Tuning a minibinder against a Leptospirillum DUF5069 protein

The target is a DUF5069 domain-containing protein from Leptospirillum.

Target sequence: MAHDRSGGKVGTTEVPGAAPFRPRNGRLRAGGLPWLARMIDKGRAFRSGTLGDYAFPCSMDLDLLRYLGMEPEAFLALLDLCPQEQTLLETLGIESRPSSEKSLWAEVFEVRHARLLNELDKEEQDERIGNTK

Starting binder: QEEALEDMTKPQLFNYFYKLFEDYKESGKSKEEFIAFLKKEFKKYKDSSKVRKVLKLVIALVQRASRRKFWSPKSPQSKQ

A model of the two together, with the target as the first chain:
Amino acid sequence: MAHDRSGGKVGTTEVPGAAPFRPRNGRLRAGGLPWLARMIDKGRAFRSGTLGDYAFPCSMDLDLLRYLGMEPEAFLALLDLCPQEQTLLETLGIESRPSSEKSLWAEVFEVRHARLLNELDKEEQDERIGNTK
Amino acid sequence: QEEALEDMTKPQLFNYFYKLFEDYKESGKSKEEFIAFLKKEFKKYKDSSKVRKVLKLVIALVQRASRRKFWSPKSPQSKQ
Repeated sequence: MAHDRSGGKVGTTEVPGAAPFRPRNGRLRAGGLPWLARMIDKGRAFRSGTLGDYAFPCSMDLDLLRYLGMEPEAFLALLDLCPQEQTLLETLGIESRPSSEKSLWAEVFEVRHARLLNELDKEEQDERIGNTK
Repeated sequence: QEEALEDMTKPQLFNYFYKLFEDYKESGKSKEEFIAFLKKEFKKYKDSSKVRKVLKLVIALVQRASRRKFWSPKSPQSKQ
């Protein structure tokens, strides 16, 4: 009975086999930094084999990792050790960085990558519309 | 000082050893020398200790550090 496993797809992202992976928005702040929430989600999906068509690391990930002073593989290893996101933020010292430093980096990051961030916002909106369609 | 390390959480221990790896790279010493240092530290702890578990992780990471192919861009249809 190959019913579409997407029987719960009405108003959701549940499709046959599993809900599609959807990382948090790239503008969403974690610890005052854009992209970090998205990068955490992608890194965890990379480790669990559920990343799908997403890339890790992508160029935005590398930009943020440079600010954090980490290589991608080290970040992945640290994610494995930090099932709680708050523990990750604390270990990386994100919350102890001066707010003005983080805000300046964030503004530069969002200007530098505005086109992509806007494209990602549109993709999320289109995926929601496609799921209802 | 051994007590200090065993008082740290696994994430703190990882961050501590990762920072030492960065220092080693800047000192010009080879990664084999750093691995030897980590294995010497490894022997100081019991098999089941969290310090040993983290050291295994860092050793594996250092052994792979020069493999740029791990995250070479791949291609098509990649989402960001």

Every structure and binding outcome here is computed rather than measured.

The first trial is K79->Y, and the predicted outcome is a loss of binding. In the starting design, our first parent, the binder's loop residue K79 lies against the target's D53 and Y54 and makes backbone hydrogen bonds with D53 and A55. With tyrosine, the binder has no reliable placement on the target. A bulky ring may fit this spot less well than a flexible lysine.

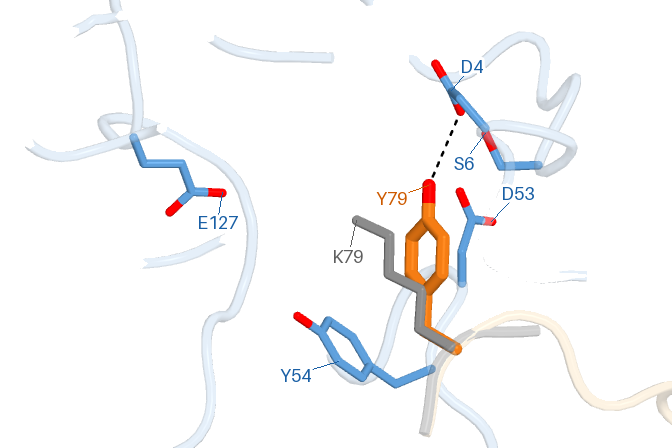
K79->Y near the target's D53 and Y54, with the old side chain in gray, the new one in orange and target residues in blue. These views use one predicted model apiece and draw its polar contacts as dashes; the discussion ignores those that don't recur across predictions.

Here's my read of the prediction for F14->L: probably a loss in affinity. F14, on the binder's first helix, rests on a nonpolar patch formed by the target's A74, A77, L78 and L81. The leucine variant finds no convincing pose. Leucine is hydrophobic too, so the patch seems to need the size or flat shape of phenylalanine.

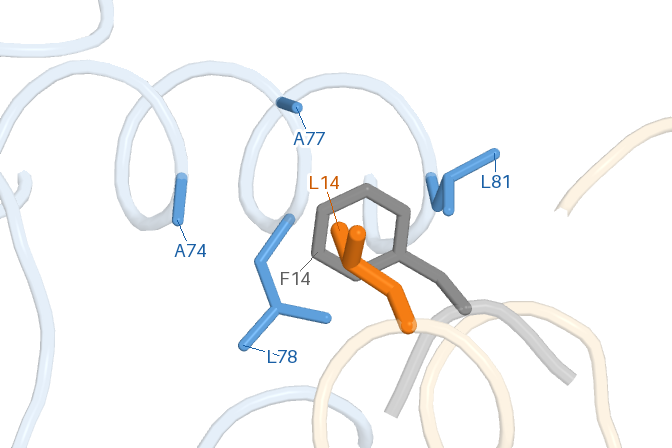
F14->L with the target's A74, A77, L78 and L81.

With P11->Q + Q12->H + K79->M, the binder is expected to bind far more loosely. On the first helix, P11 contacts the target's L81, C82 and T91, while Q12 only grazes T91. The variant cannot be placed with any certainty. A polar glutamine may sit poorly on that largely nonpolar surface, but K79 changes too, so the blame cannot be assigned.

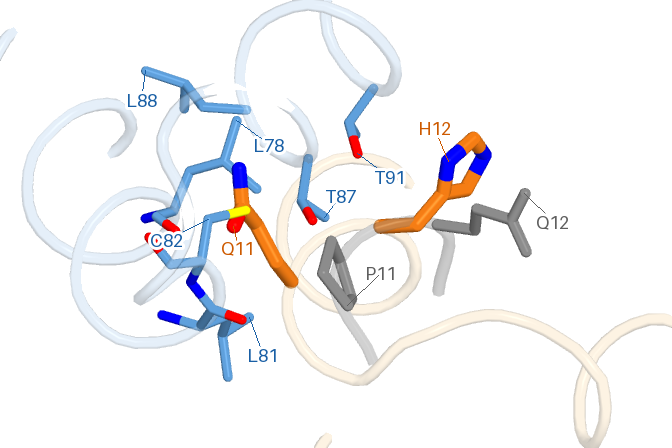
P11->Q + Q12->H, laid onto the parent's pose, near the target's L81, C82 and T91.

Modeling suggests that K19->R + L61->Y gains affinity. On the first helix, K19 has no consistent partner, whereas R19 forms a salt bridge with the target's E71. On the third helix, L61 touches the target's A74, while the larger Y61 lies across A77 and L81. The binder's N15 also picks up the target's E71, and its R64 hydrogen-bonds to the backbone of the target's D80. The charge pair and the broader ring could both help. This variant becomes the parent.

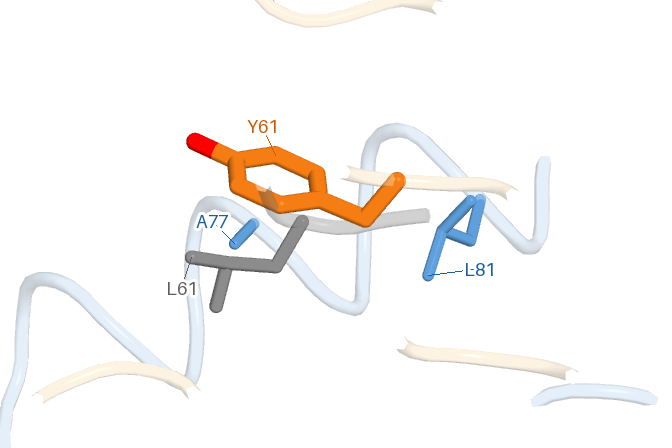
L61->Y by the target's A77 and L81, with the old binder laid onto the new pose.

The computed outcome of Y18->R + A60->M + K79->T is a loss of binding. Y18, on the first helix, covers the target's E73, A74 and A77; arginine adds a salt bridge to E71 but gives up A77. On the third helix, M60 reaches the target's L81, which alanine hardly met, while the binder's Y61 loses it. T79 keeps the backbone bonds and the contact with the target's Y54, but no longer rests against D53. The binder's K10 gains a hydrogen bond to the backbone of the target's E90. The lost packing may outweigh these additions, and the parent stays.

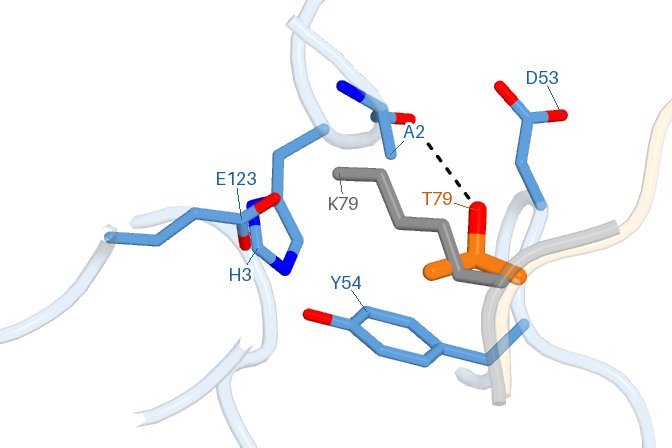
K79->T near the target's D53 and Y54.

My read on K10->G + W71->E is a probable loss in predicted affinity. K10, on the first helix, only brushes the target's E90 and T91, and glycine brushes L92. Loop position 71 makes a glancing contact with the target's F46 either way. Elsewhere, the binder's Q77 gains the target's Y54 and A55, while R19 loses its packing against the target's E71. These small shifts don't clearly explain the result.

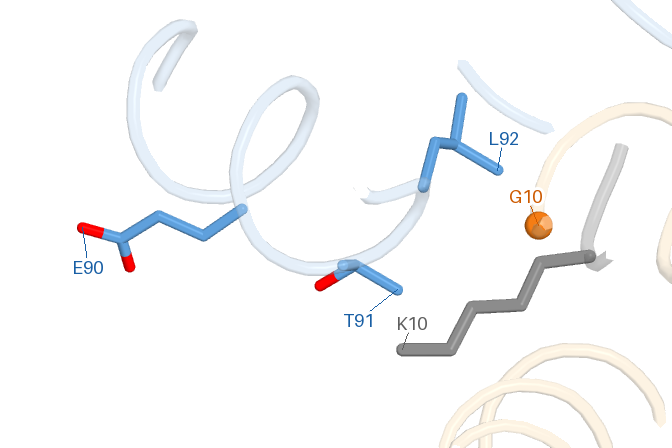
K10->G near the target's E90, T91 and L92.

Once F14->E + K69->L + Q80->M is introduced, the binder is predicted to hold the target much more weakly. No dependable pose emerges. Loop residue K69 has no regular partner, but the C-terminal Q80 nestles against the target's C58, M60 and L116, with its backbone hydrogen-bonded to R38 and K42. My main suspect is the glutamate at 14, since burying a charge on a nonpolar patch is costly, though this trial cannot isolate it.

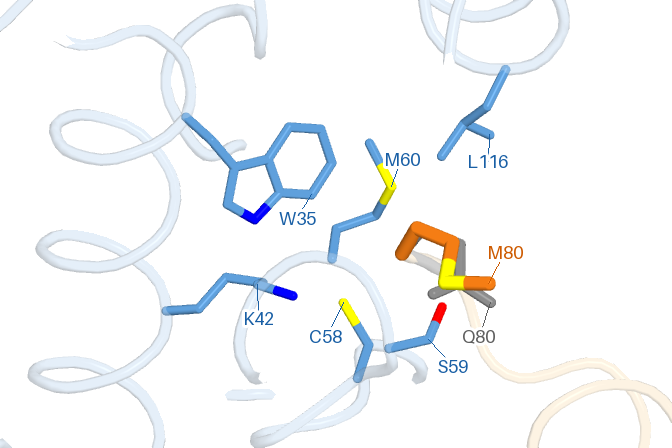
Q80->M among the target's K42, C58, M60 and L116.

Modeling suggests that, with F14->H + N15->D + Y18->H, the binder loses a great deal of affinity. All three sit on the first helix, and the variant has no trustworthy docking position. In the parent, N15 touches the target's M70, E71 and A74 and hydrogen-bonds to the backbone of E71. Aspartate would bring a negative charge beside that glutamate, while the histidines put smaller, more polar rings on a mostly hydrophobic surface. Any of these could hurt.

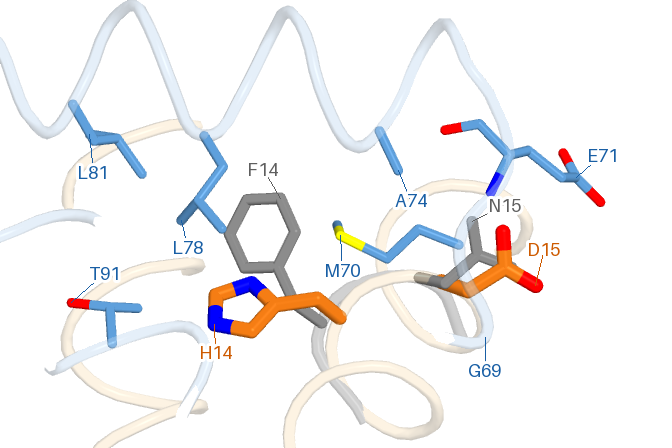
F14->H + N15->D, laid onto the parent's pose, near the target's M70, E71, A74 and L78.

The predicted outcome of L57->F + S78->M is a large loss of binding. L57, on the third helix, lightly touches the target's L81 and T91. S78, in the loop, contacts the target's A55 and hydrogen-bonds to the backbone of D53. Both replacements are bigger, so crowding is plausible, but the variant's placement is too uncertain to tell.

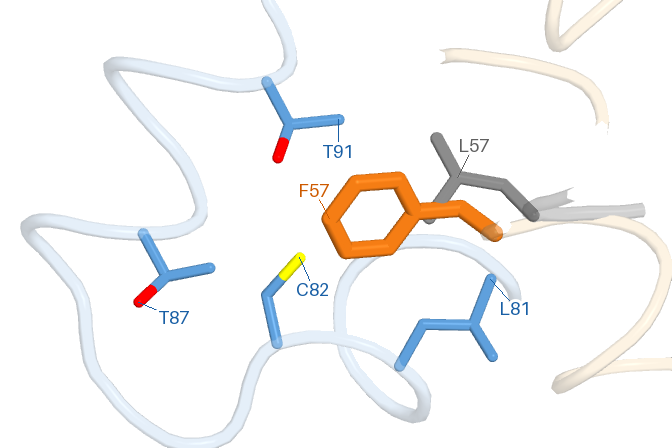
L57->F near the target's L81, C82 and T91.

Here's my read on F14->Y + L57->M + K79->N: probably a steep drop in modeled affinity. Again the binder fails to settle on the target. Tyrosine keeps the ring at 14 but adds a hydroxyl that may find no partner on the nonpolar patch. Methionine reshapes the light contact at 57, and asparagine shortens the side chain beside the target's D53 and Y54. Their effects cannot be separated.

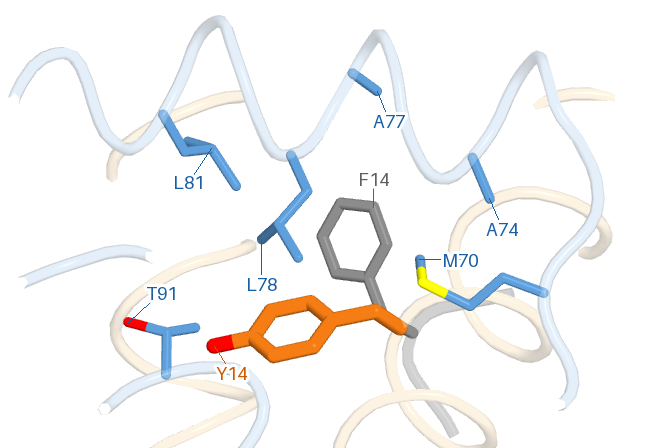
F14->Y with the target's A74, A77, L78 and L81.

With S78->A + Q80->E, the binder is expected to bind about as before. A78 still touches the target's A55 but drops the hydrogen bond to D53. E80 keeps the target's C58, M60 and L116 and the backbone bond to K42, while losing the one to R38. Glutamate is nearly the same shape as glutamine, which may be why the tail still fits. The parent is retained.

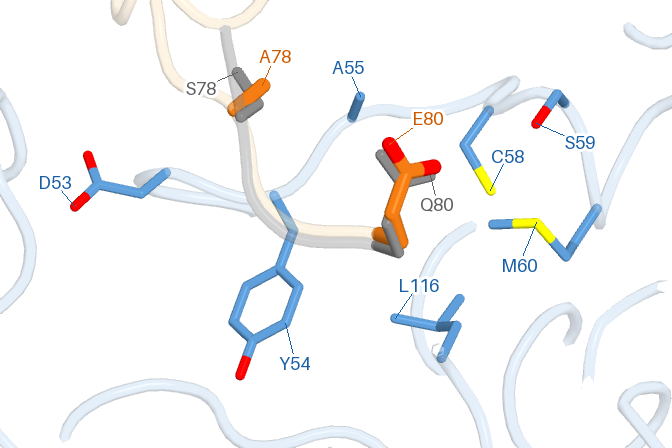
S78->A + Q80->E with the target's D53, A55, C58, M60 and L116.

Modeling suggests that L57->Y + S78->T + K79->V loses affinity heavily, and it offers no credible complex. Threonine and valine both branch close to the backbone, which could disturb the tail's hydrogen bonds to the target's D53 and A55. Tyrosine might equally be too large at 57, beside the target's L81 and T91.

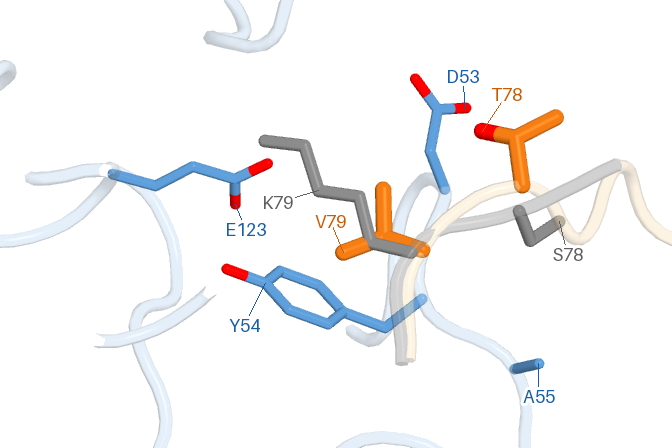
S78->T + K79->V beside the target's D53, Y54 and A55.

The computed outcome of P11->A is a gain in binding. In the current parent, P11 sits against the target's M70 and L92, and alanine keeps both. The binder's K10 gains a hydrogen bond to the backbone of the target's E90, while N15 loses its packing against the target's E71. Removing proline's rigid ring may let this end of the helix settle more comfortably. A11 is carried forward.

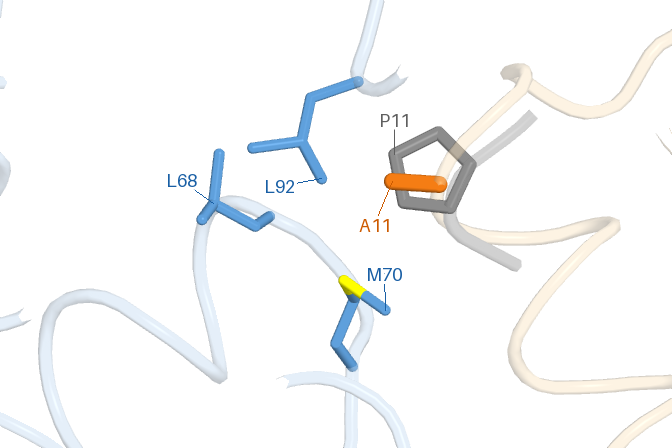
P11->A with the target's L68, M70 and L92.

My read of the prediction for E22->K + R52->P + K53->H is a likely gain in affinity. None of the original residues contacts the target consistently, and neither do P52 and H53 on the third helix. K22, on the first helix, just reaches the target's E71. Swapping a negative charge for a positive one near that glutamate makes chemical sense, but so faint a contact explains little. All three mutations join the parent.

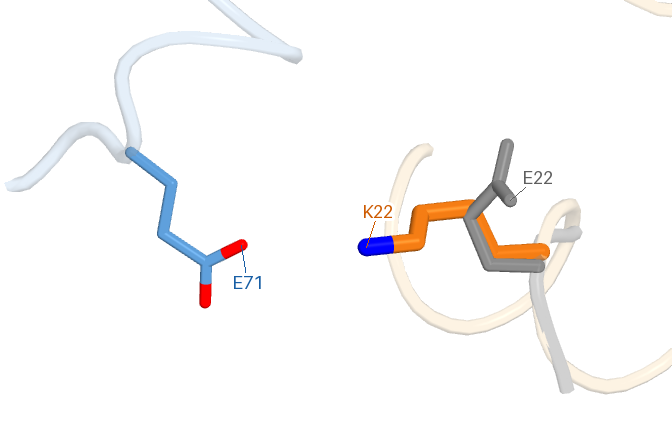
E22->K near the target's E71.

Once R19->K + R64->Y + K74->F is in place, the binder is predicted to bind more loosely. K19 preserves the salt bridge to the target's E71, and loop position 74 stays clear of the target either way. The visible casualty is on the third helix, where R64 hydrogen-bonds to the backbone of the target's D80 and tyrosine finds no lasting partner. That is the likeliest cause, though it is not tested alone. The parent stands.

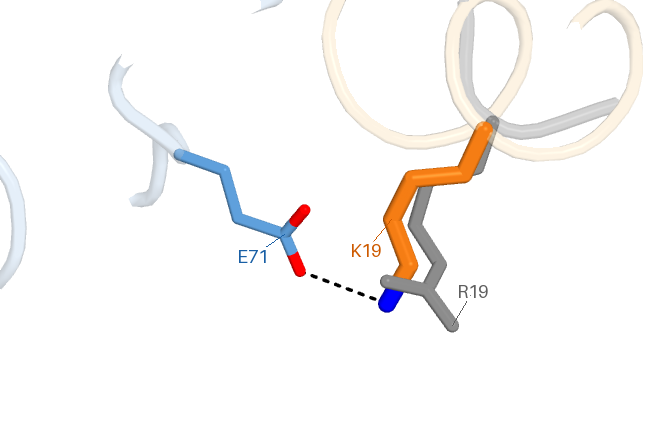
R19->K with the target's E71.

Modeling suggests that K10->G + Y18->F + A60->E gains affinity. G10 gives up lysine's packing against the target's T91 and only skims T91, L92 and G93. Next door, the binder's A11 now fits against the target's L68 and L92 and forms a backbone hydrogen bond with L92, perhaps because glycine allows a closer approach. F18 keeps tyrosine's contacts with the target's E73, A74 and A77, so the hydroxyl looks dispensable. E60 reaches the target's L81 more fully than alanine, while the binder's N15 loses the target's A74. All three mutations are kept. K10->G also appeared in the weaker pair with W71->E, which casts suspicion on losing the tryptophan, although the parents differ.

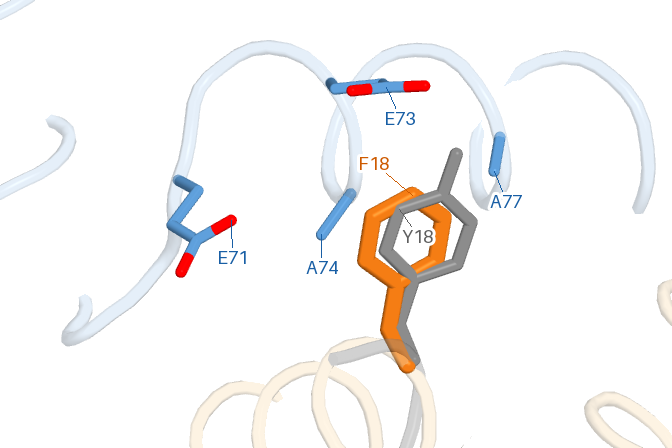
Y18->F with the target's E71, E73, A74 and A77.

That variant is the best overall, with a confidently modeled interface and far better predicted binding than the starting design.

Final binder: QEEALEDMTGAQLFNYFFRLFKDYKESGKSKEEFIAFLKKEFKKYKDSSKVPHVLKLVIEYVQRASRRKFWSPKSPQSKQ

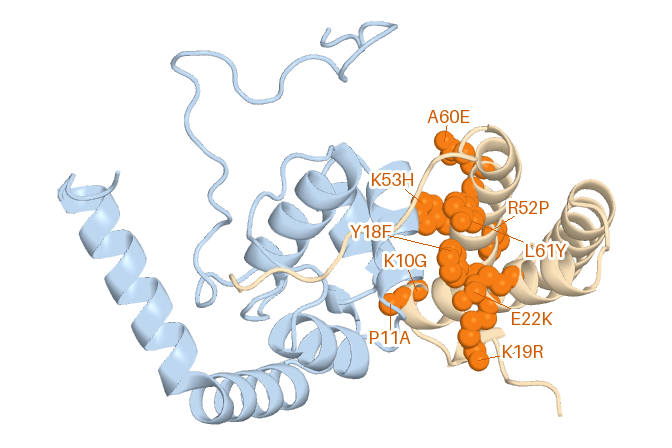
The final complex, with the target in pale blue, the binder in pale orange and the side chains that differ from the start as orange spheres.

So what does this target want? The predictions favor a hydrophobic cover over its A74, A77, L78 and L81, supplied by the binder's F14, F18 and Y61, with L57 and E60 also meeting L81. Phenylalanine at 14 looks especially important, since even leucine falls short. A small alanine at 11 suits the target's L68, M70 and L92. Around the target's E71, the favored design has N15 bonding to the backbone and positive charges at 19 and 22, with K22 making the salt bridge in the final model. There the binder's H53 also hydrogen-bonds to the target's T91, and W71 lies against the target's F46, R47 and L76.

The predictions also favor a tail that pairs backbone to backbone with the target's D53 and A55, with a small residue at 78, lysine at 79, and glutamine or glutamate at 80 against the target's C58, M60 and L116. They argue most directly against leucine at 14 and tyrosine at 79. On weaker evidence from combined mutations, they discourage polar or charged replacements at 14 and 18, aromatic rings at 57, larger or branched residues at 78, and giving up R64, W71 or K79.